Client: My target is polyhydroxyalkanoic acid synthase: MPKPLVVTISHSLGREQAVARLKERIGTARQMLSQYRVAVVKDEWNDDRLDLGLRALGQTVRGTVDVKDDYVRIEVLLPWLLAAFADRVQALVHQKAPALLGHDPKRD

My starting antibody Fv is: VH: QVQLVQSGAEMKKPGASVKVSCKASGYTLTDYIIHWVRQAPGQGLEWMGWIYPEFDVTNYAQKFQDWVTMTRDTSINTAYMELRLRSDDTAVYYCARMDPEETYHYFDDWGQGTLVTVSS VL: DIQMTQSPSFLSASVGDRVTITCRASQGIDKNLAWYQQKPGKAPKLLIYAASTLYRGVPSRFGGSGSGTEFTLTISSLQPEDFATYYCQQNYDIPLTFGPGTKVEIK

Predicted complex (target, then binder):
Amino acid sequence: MPKPLVVTISHSLGREQAVARLKERIGTARQMLSQYRVAVVKDEWNDDRLDLGLRALGQTVRGTVDVKDDYVRIEVLLPWLLAAFADRVQALVHQKAPALLGHDPKRD
Amino acid sequence: QVQLVQSGAEMKKPGASVKVSCKASGYTLTDYIIHWVRQAPGQGLEWMGWIYPEFDVTNYAQKFQDWVTMTRDTSINTAYMELRLRSDDTAVYYCARMDPEETYHYFDDWGQGTLVTVSS
Amino acid sequence: DIQMTQSPSFLSASVGDRVTITCRASQGIDKNLAWYQQKPGKAPKLLIYAASTLYRGVPSRFGGSGSGTEFTLTISSLQPEDFATYYCQQNYDIPLTFGPGTKVEIK
């Protein structure tokens, strides 16, 4: 059974604005992931939830992004092969994900 | 010719360590994951863990966590398994490769096995 | 941990016989199952992966089926070189585990 990796990112946008911001920046997110050789094979919104399919190192990774008024919960189901990289993945998500929500680097 | 060639048989006492080598020939070691699997005489197969040589990342079965170390030397296309031996560790030790890029996993090439005999 | 069982443990058969070996997982593993053949003194050889996909170079008399918790390996017409021990192996989750083996012997 794949092991869930859970990361929570705080924000002050409110749910609707956070969803809009993430939809607006999905292209930026795809580019960031491709630099790590991660392909997005599925990205489907269902209200305030984004369902992700990713392909990394030949593995299919499923994930979700649940958007709340003051935080976003990212859950990634790592197959056993990728689970050995879990700490590195968690650190990278904490480092990169806030920019998609809080600050637009291109505006600065 | 694609193959994994392991070091020769070892005879050891409990408390000693053994380091088994597994040299890849006909392909690049860093393109694959190397698993180690052992088989006690007359018994079935027991998975010990794996190493991903490209990243030097390992994952050990809990049973072996404090006893095994898996390493590699990519300059000579070789993986290693070192085990601190107990009296019940007599077995044939195999290395086996796995393509990490496949959707479904399998061990498509195995070393010939290394017999490690532990006698007091 | 996912435990694998096999049935039967031993099987006596003649050349030309149809042989069926069953493998059971203690929980659902989807199609994350491989079959290996092992002859005495030799390393295992891959026969089937993803429950039913024949590995390249393996004779077409070998077939696999199943999903979830129940799997079968079938040899449609047993040949002299097929007398060996057969292992199933799950690769759904670590620790990766093998079945205890089915030894196919000459009747």

Where do they meet?

Consultant: At target helix residues W80, L81, A84, F85 and R88, strand residues R55 and Q59, and loop residues M1, R37, L57 and G58. Binder residues always carry VH or VL, and numbering is sequential along each chain. All structures and outcomes here come from computational predictions of the interface, not from measurements.

Client: Can the VH V57→S/E101→N mutant out-bind the starting design?

Consultant: No, it is predicted to fall short. In CDR-H2, valine rests against A84 and F85, while serine keeps only F85. In CDR-H3, glutamate lies against L57, which asparagine only grazes. VH T103 gains a hydrogen bond to R55, but the lost packing may outweigh it.

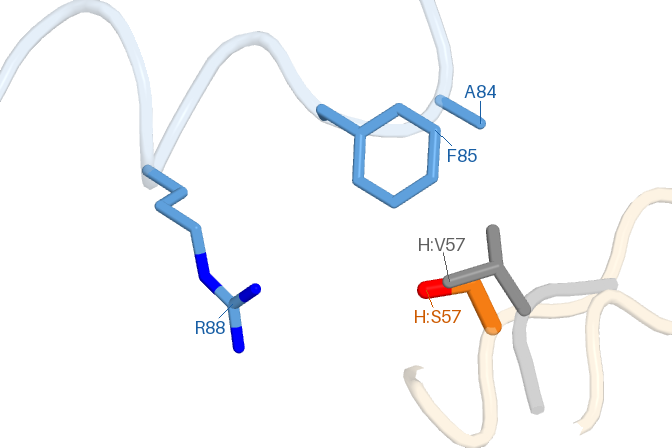
VH V57→S near target A84, F85 and R88, with the old side chain gray, the new one orange and target residues blue. Only one of the repeated predictions is pictured each time, with dashes for its possible hydrogen bonds; the discussion ignores those that don't recur across predictions.

Client: Would VH T58→P/VL I94→K tighten or loosen the grip?

Consultant: Loosen it, in the model. Proline gives up a faint contact with A84. Lysine still meets W80, as isoleucine does, but brings a charge to a hydrophobic patch. Although VH N59 picks up A84, VH M98 leaves W80 and VL D93 loses its hydrogen bond to M1.

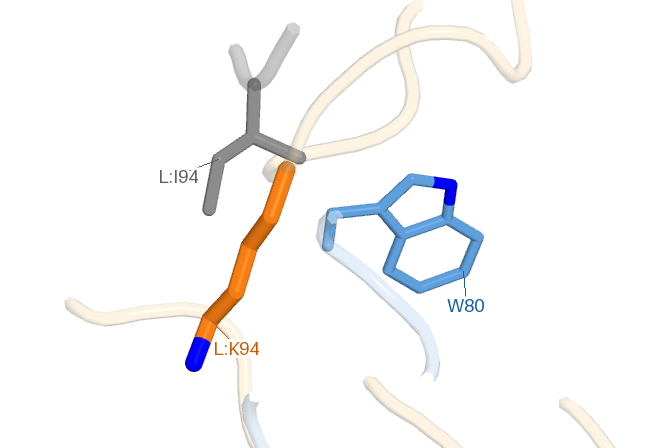
VL I94→K beside target W80.

Client: Does VH F55→T/E101→D improve binding, or is it a liability?

Consultant: It's a predicted liability. Threonine still touches F85, without phenylalanine's broad ring, and the shorter aspartate only brushes L57 and G58. New contacts from VH P100 to L57 and the G58 backbone apparently don't compensate. Either mutation could be responsible.

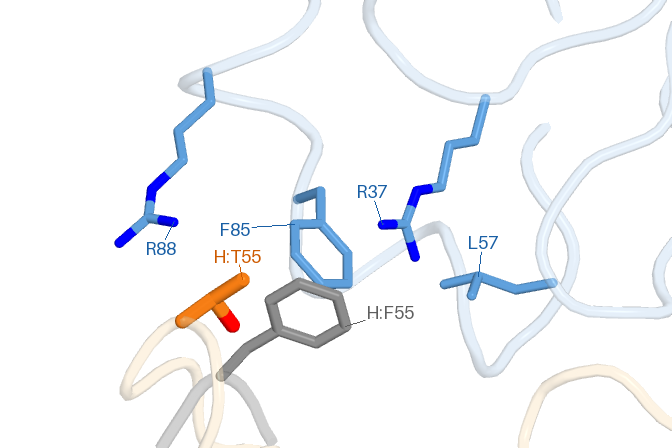
VH F55→T with target R37, L57, F85 and R88.

Client: Can VH E101→Q out-bind the running best?

Consultant: No, it is predicted to tie. Glutamine keeps glutamate's length and its contact with L57, and VH T103 gains a hydrogen bond to R55. The negative charge seems dispensable.

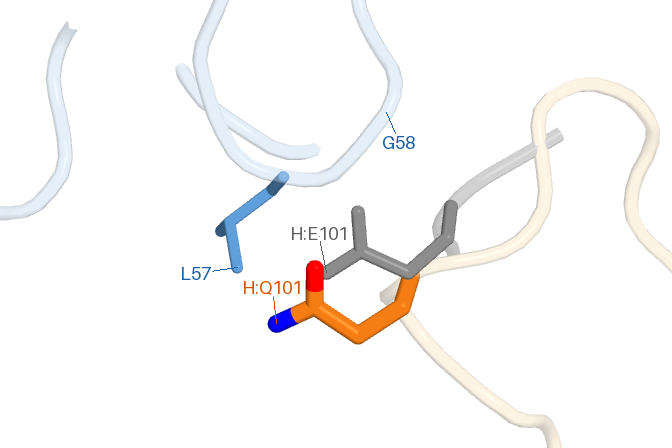
VH E101→Q beside target L57 and G58.

Client: Would VH Y52→M/VL I94→L tighten or loosen the hold?

Consultant: It is expected to loosen it. The original tyrosine spans L57 and F85, and the isoleucine sits against W80. The mutant cannot be placed reliably on the target, so its contacts offer no explanation.

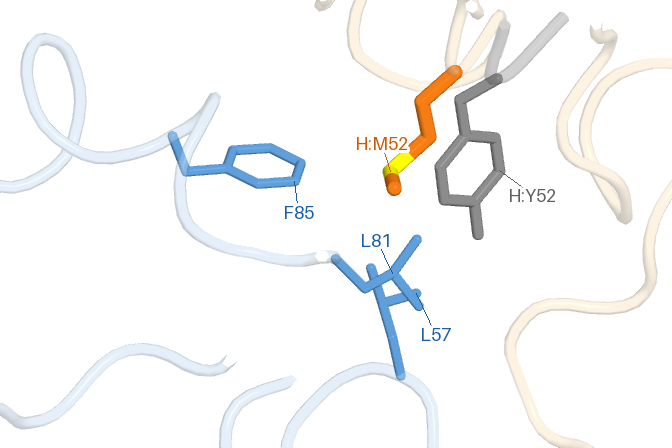
VH Y52→M with target L57, L81 and F85.

Client: Is VH W50→H an improvement or a liability?

Consultant: A liability, by prediction. This CDR-H2 tryptophan covers W80, L81 and A84 together. The mutant's placement is uncertain, but a smaller, more polar ring plausibly cannot cover that hydrophobic stretch.

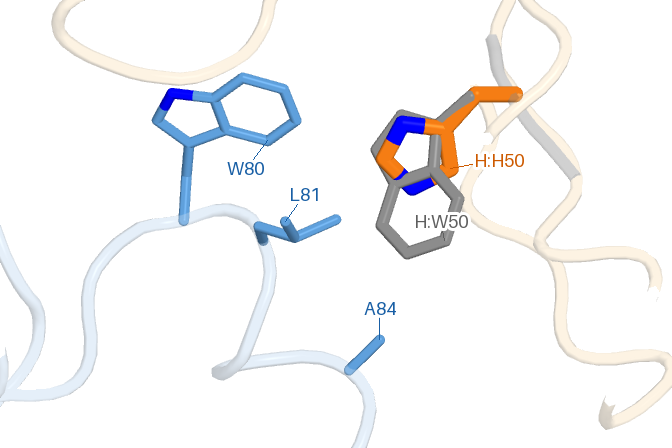
VH W50→H laid onto the earlier design's pose, with target W80, L81 and A84.

Client: Can VH E101→R beat the running best?

Consultant: No, the computed result is a tie. Arginine only skims L57 and G58, yet neither the lighter contact nor the reversed charge has a clear cost. The position looks tolerant.

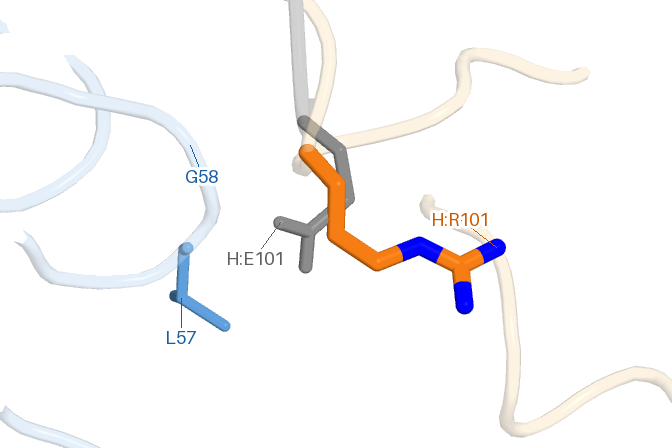
VH E101→R near target L57 and G58.

Client: Would VL D93→N tighten or loosen the grip?

Consultant: Likely neither, the model says. The CDR-L3 aspartate hydrogen-bonds to the M1 backbone, whereas asparagine just brushes M1 and W80. That bond may contribute little.

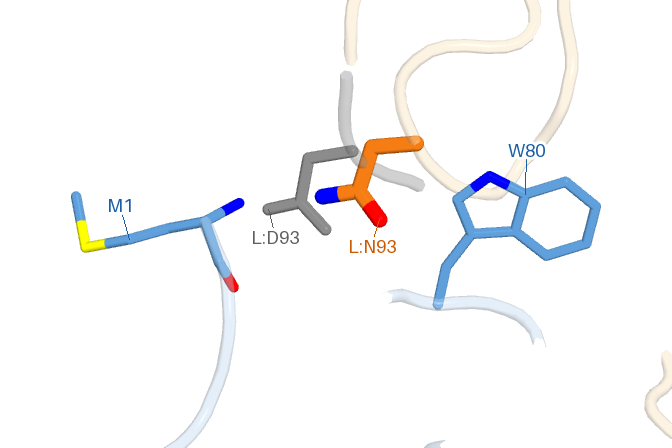
VL D93→N near target M1 and W80.

Client: Does VH F55→L/VL L96→Y help binding or hurt it?

Consultant: It is predicted to hurt badly. The original residues meet F85 and W80 respectively, and the mutant has no dependable binding arrangement. Tyrosine might crowd W80, or leucine might cover F85 poorly. The starting design remains the running best.

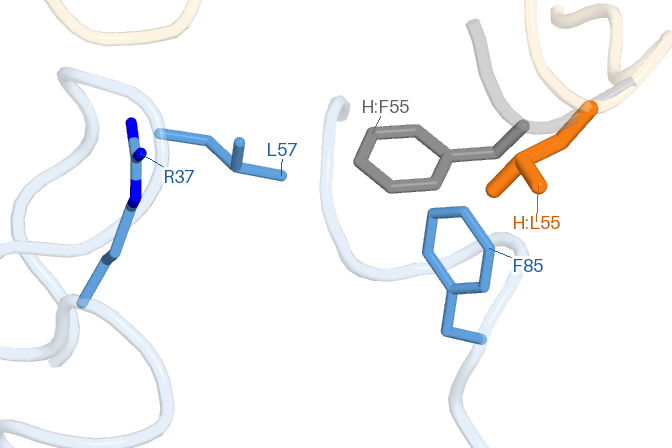
VH F55→L with target R37, L57 and F85.

Client: Can VH I33→V/VL I94→V out-bind it?

Consultant: Yes, in the prediction it can, and both mutations carry forward. Each removes one carbon from a branched hydrophobic side chain. VH V33 in CDR-H1 now scarcely reaches L81, VL V94 stays against W80, and VH E102 gains a backbone hydrogen bond to Q59. Less bulk may let the loops settle differently, though neither mutation can be credited alone.

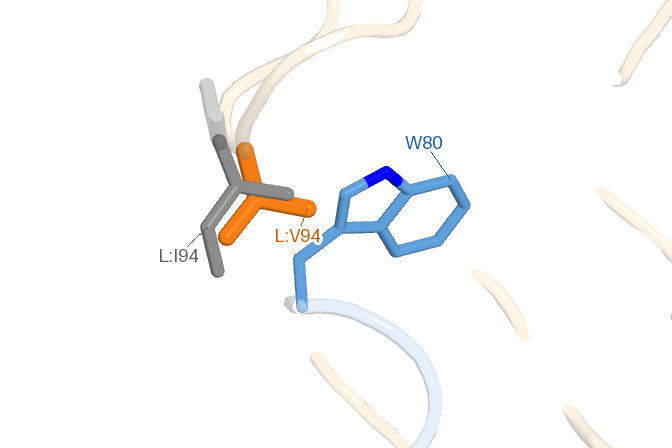
VL I94→V beside target W80.

Client: On that new running best, would VH F55→L alone tighten or loosen the grip?

Consultant: Loosen it, as modelled. Here phenylalanine lies against F85 and makes a backbone hydrogen bond to R88. Leucine keeps only the F85 contact. The salt bridge from VH E54 to R37 and the bond from VH E102 to Q59 also disappear, so the ring may help position its surroundings.

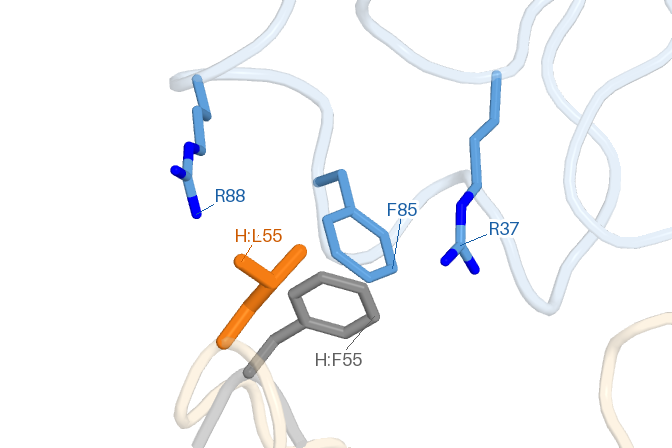
VH F55→L with target R37, F85 and R88.

Client: Does VH P100→F improve binding, or is it a liability?

Consultant: It's a computed liability. Proline lightly touches L57, Q59 and L81. Phenylalanine presses against L57, but VH E101 loses its own contact there, VH H35 leaves W80, and VH E102 loses its bond to Q59. Proline's rigidity may be holding CDR-H3 in shape.

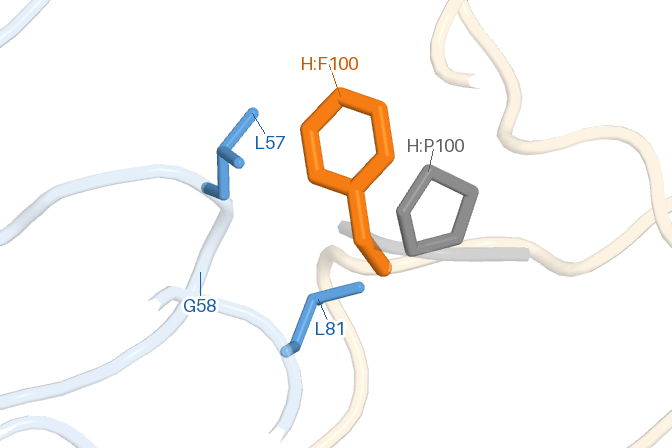
VH P100→F with target L57, G58 and L81.

Client: Can VH F55→W/H105→L out-bind the running best?

Consultant: No, it is predicted to fall far short. Tryptophan retains the F85 and R88 contacts and adds Y36, while leucine trades histidine's hydrogen bond to Q59 for contact with W80. Meanwhile VH H35 parts from W80, VH E54 from R37 and VH E102 from Q59. The local gains seem to come at the wider interface's expense.

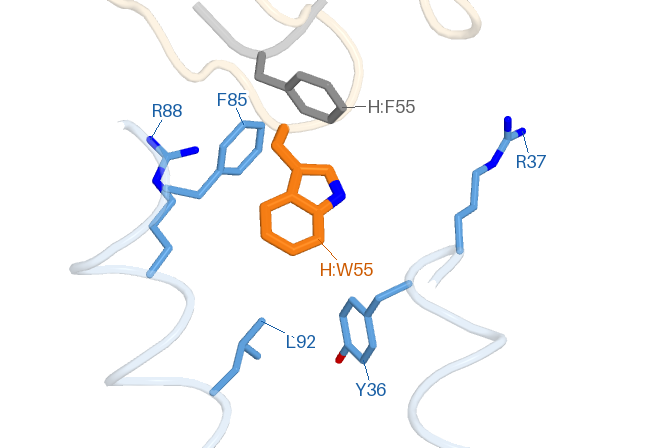
VH F55→W with target Y36, R37, F85, R88 and L92.

Client: Would VH F55→W/VL V94→I tighten or loosen the hold?

Consultant: Loosen it greatly, by prediction. Tryptophan keeps F85 and R88 and reaches L57, as does VH P100, and the restored isoleucine still meets W80. Only the bond from VH E102 to Q59 goes, which hardly explains so large a drop. Tryptophan is common to this mutant and the previous one, making its bulk suspect, though neither isolates it.

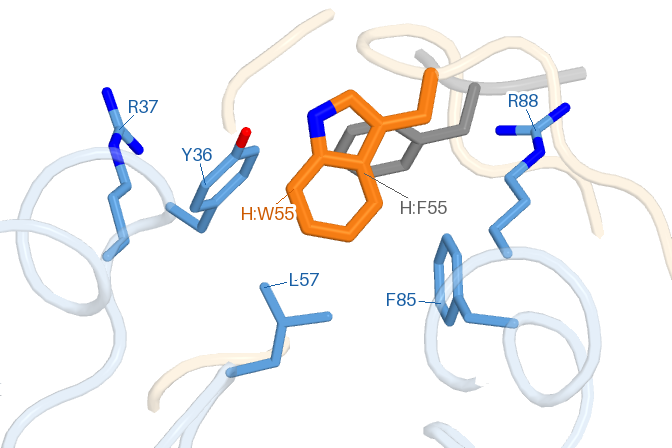
VH F55→W with target Y36, R37, L57, F85 and R88.

Client: Is VH H105→F an improvement or a liability?

Consultant: It improves predicted binding and joins the running best. Histidine's hydrogen bond to Q59 gives way to a nonpolar ring nestled against Q59, W80 and L81. VH T103 gains hydrogen bonds to the G58 backbone and Q59, although VH Y52 leaves L57. Phenylalanine probably suits this spot because it covers the hydrophobic helix face while nearby loop residues satisfy Q59.

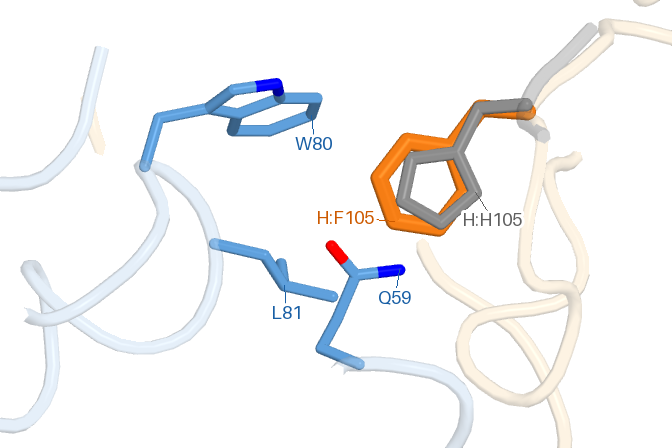
VH H105→F with target Q59, W80 and L81.

Client: Can VL N91→W/D93→L out-bind that design?

Consultant: No, they tie in the model, so neither mutation is kept. Tryptophan preserves asparagine's backbone hydrogen bond to W80 and adds packing there. Leucine gives up aspartate's bond and close contact with M1. Gain and loss may cancel, or both may be small.

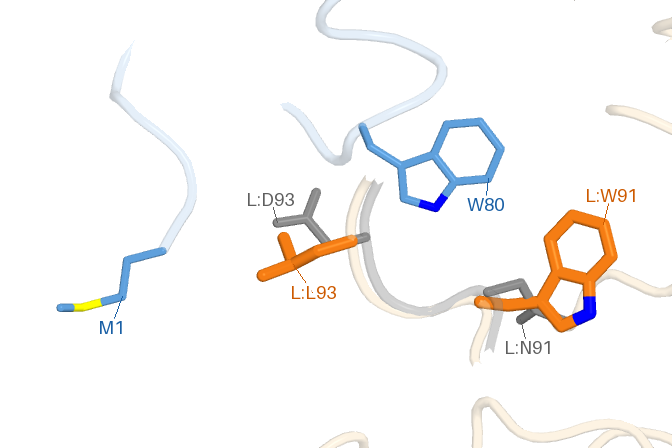
VL N91→W/D93→L near target M1 and W80.

Client: Which design comes out best overall?

Consultant: The one carrying VH I33→V/VH H105→F/VL I94→V. It is predicted to bind far better than the start, with moderate confidence in the modelled interface. Its sequence is: VH: QVQLVQSGAEMKKPGASVKVSCKASGYTLTDYVIHWVRQAPGQGLEWMGWIYPEFDVTNYAQKFQDWVTMTRDTSINTAYMELRLRSDDTAVYYCARMDPEETYFYFDDWGQGTLVTVSS VL: DIQMTQSPSFLSASVGDRVTITCRASQGIDKNLAWYQQKPGKAPKLLIYAASTLYRGVPSRFGGSGSGTEFTLTISSLQPEDFATYYCQQNYDVPLTFGPGTKVEIK

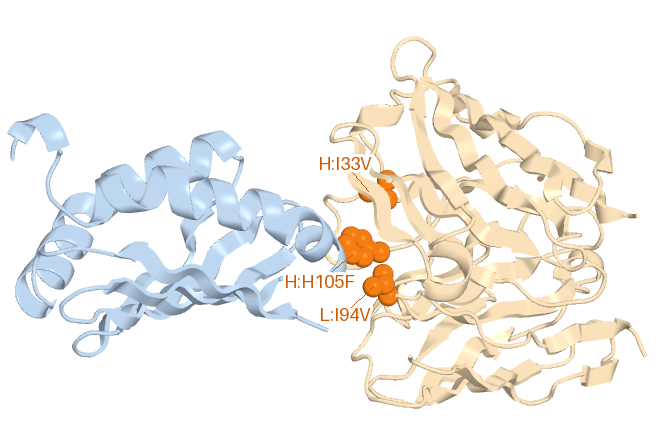
The whole final complex, with the target pale blue, the binder pale orange and side chains that differ from the start as orange spheres.

Client: So what does this target want from a binder?

Consultant: The predictions favor closely fitted hydrophobic cover over W80, L81, A84 and F85. That means aromatic rings at VH W50, VH Y52, VH F55 and VH F105, supported by nonpolar side chains at VH V57, VH M98, VL V94 and VL L96. Valine is preferred to isoleucine at VH 33 and VL 94, at least as a pair.

Around that core, they favor hydrogen bonds, many through backbone atoms: VH E102 to Q59, VH T103 to R55, G58 and Q59, and VL N91 to W80. Negative charge looks optional at VH 101 and VL 93.

They argue against histidine at VH 50, leucine at VH 55 and phenylalanine at VH 100. On the weaker evidence of paired mutations, they also discourage threonine or tryptophan at VH 55, lysine at VL 94 and tyrosine at VL 96. Extra contact appears to pay only when the surrounding loops keep most of their hold.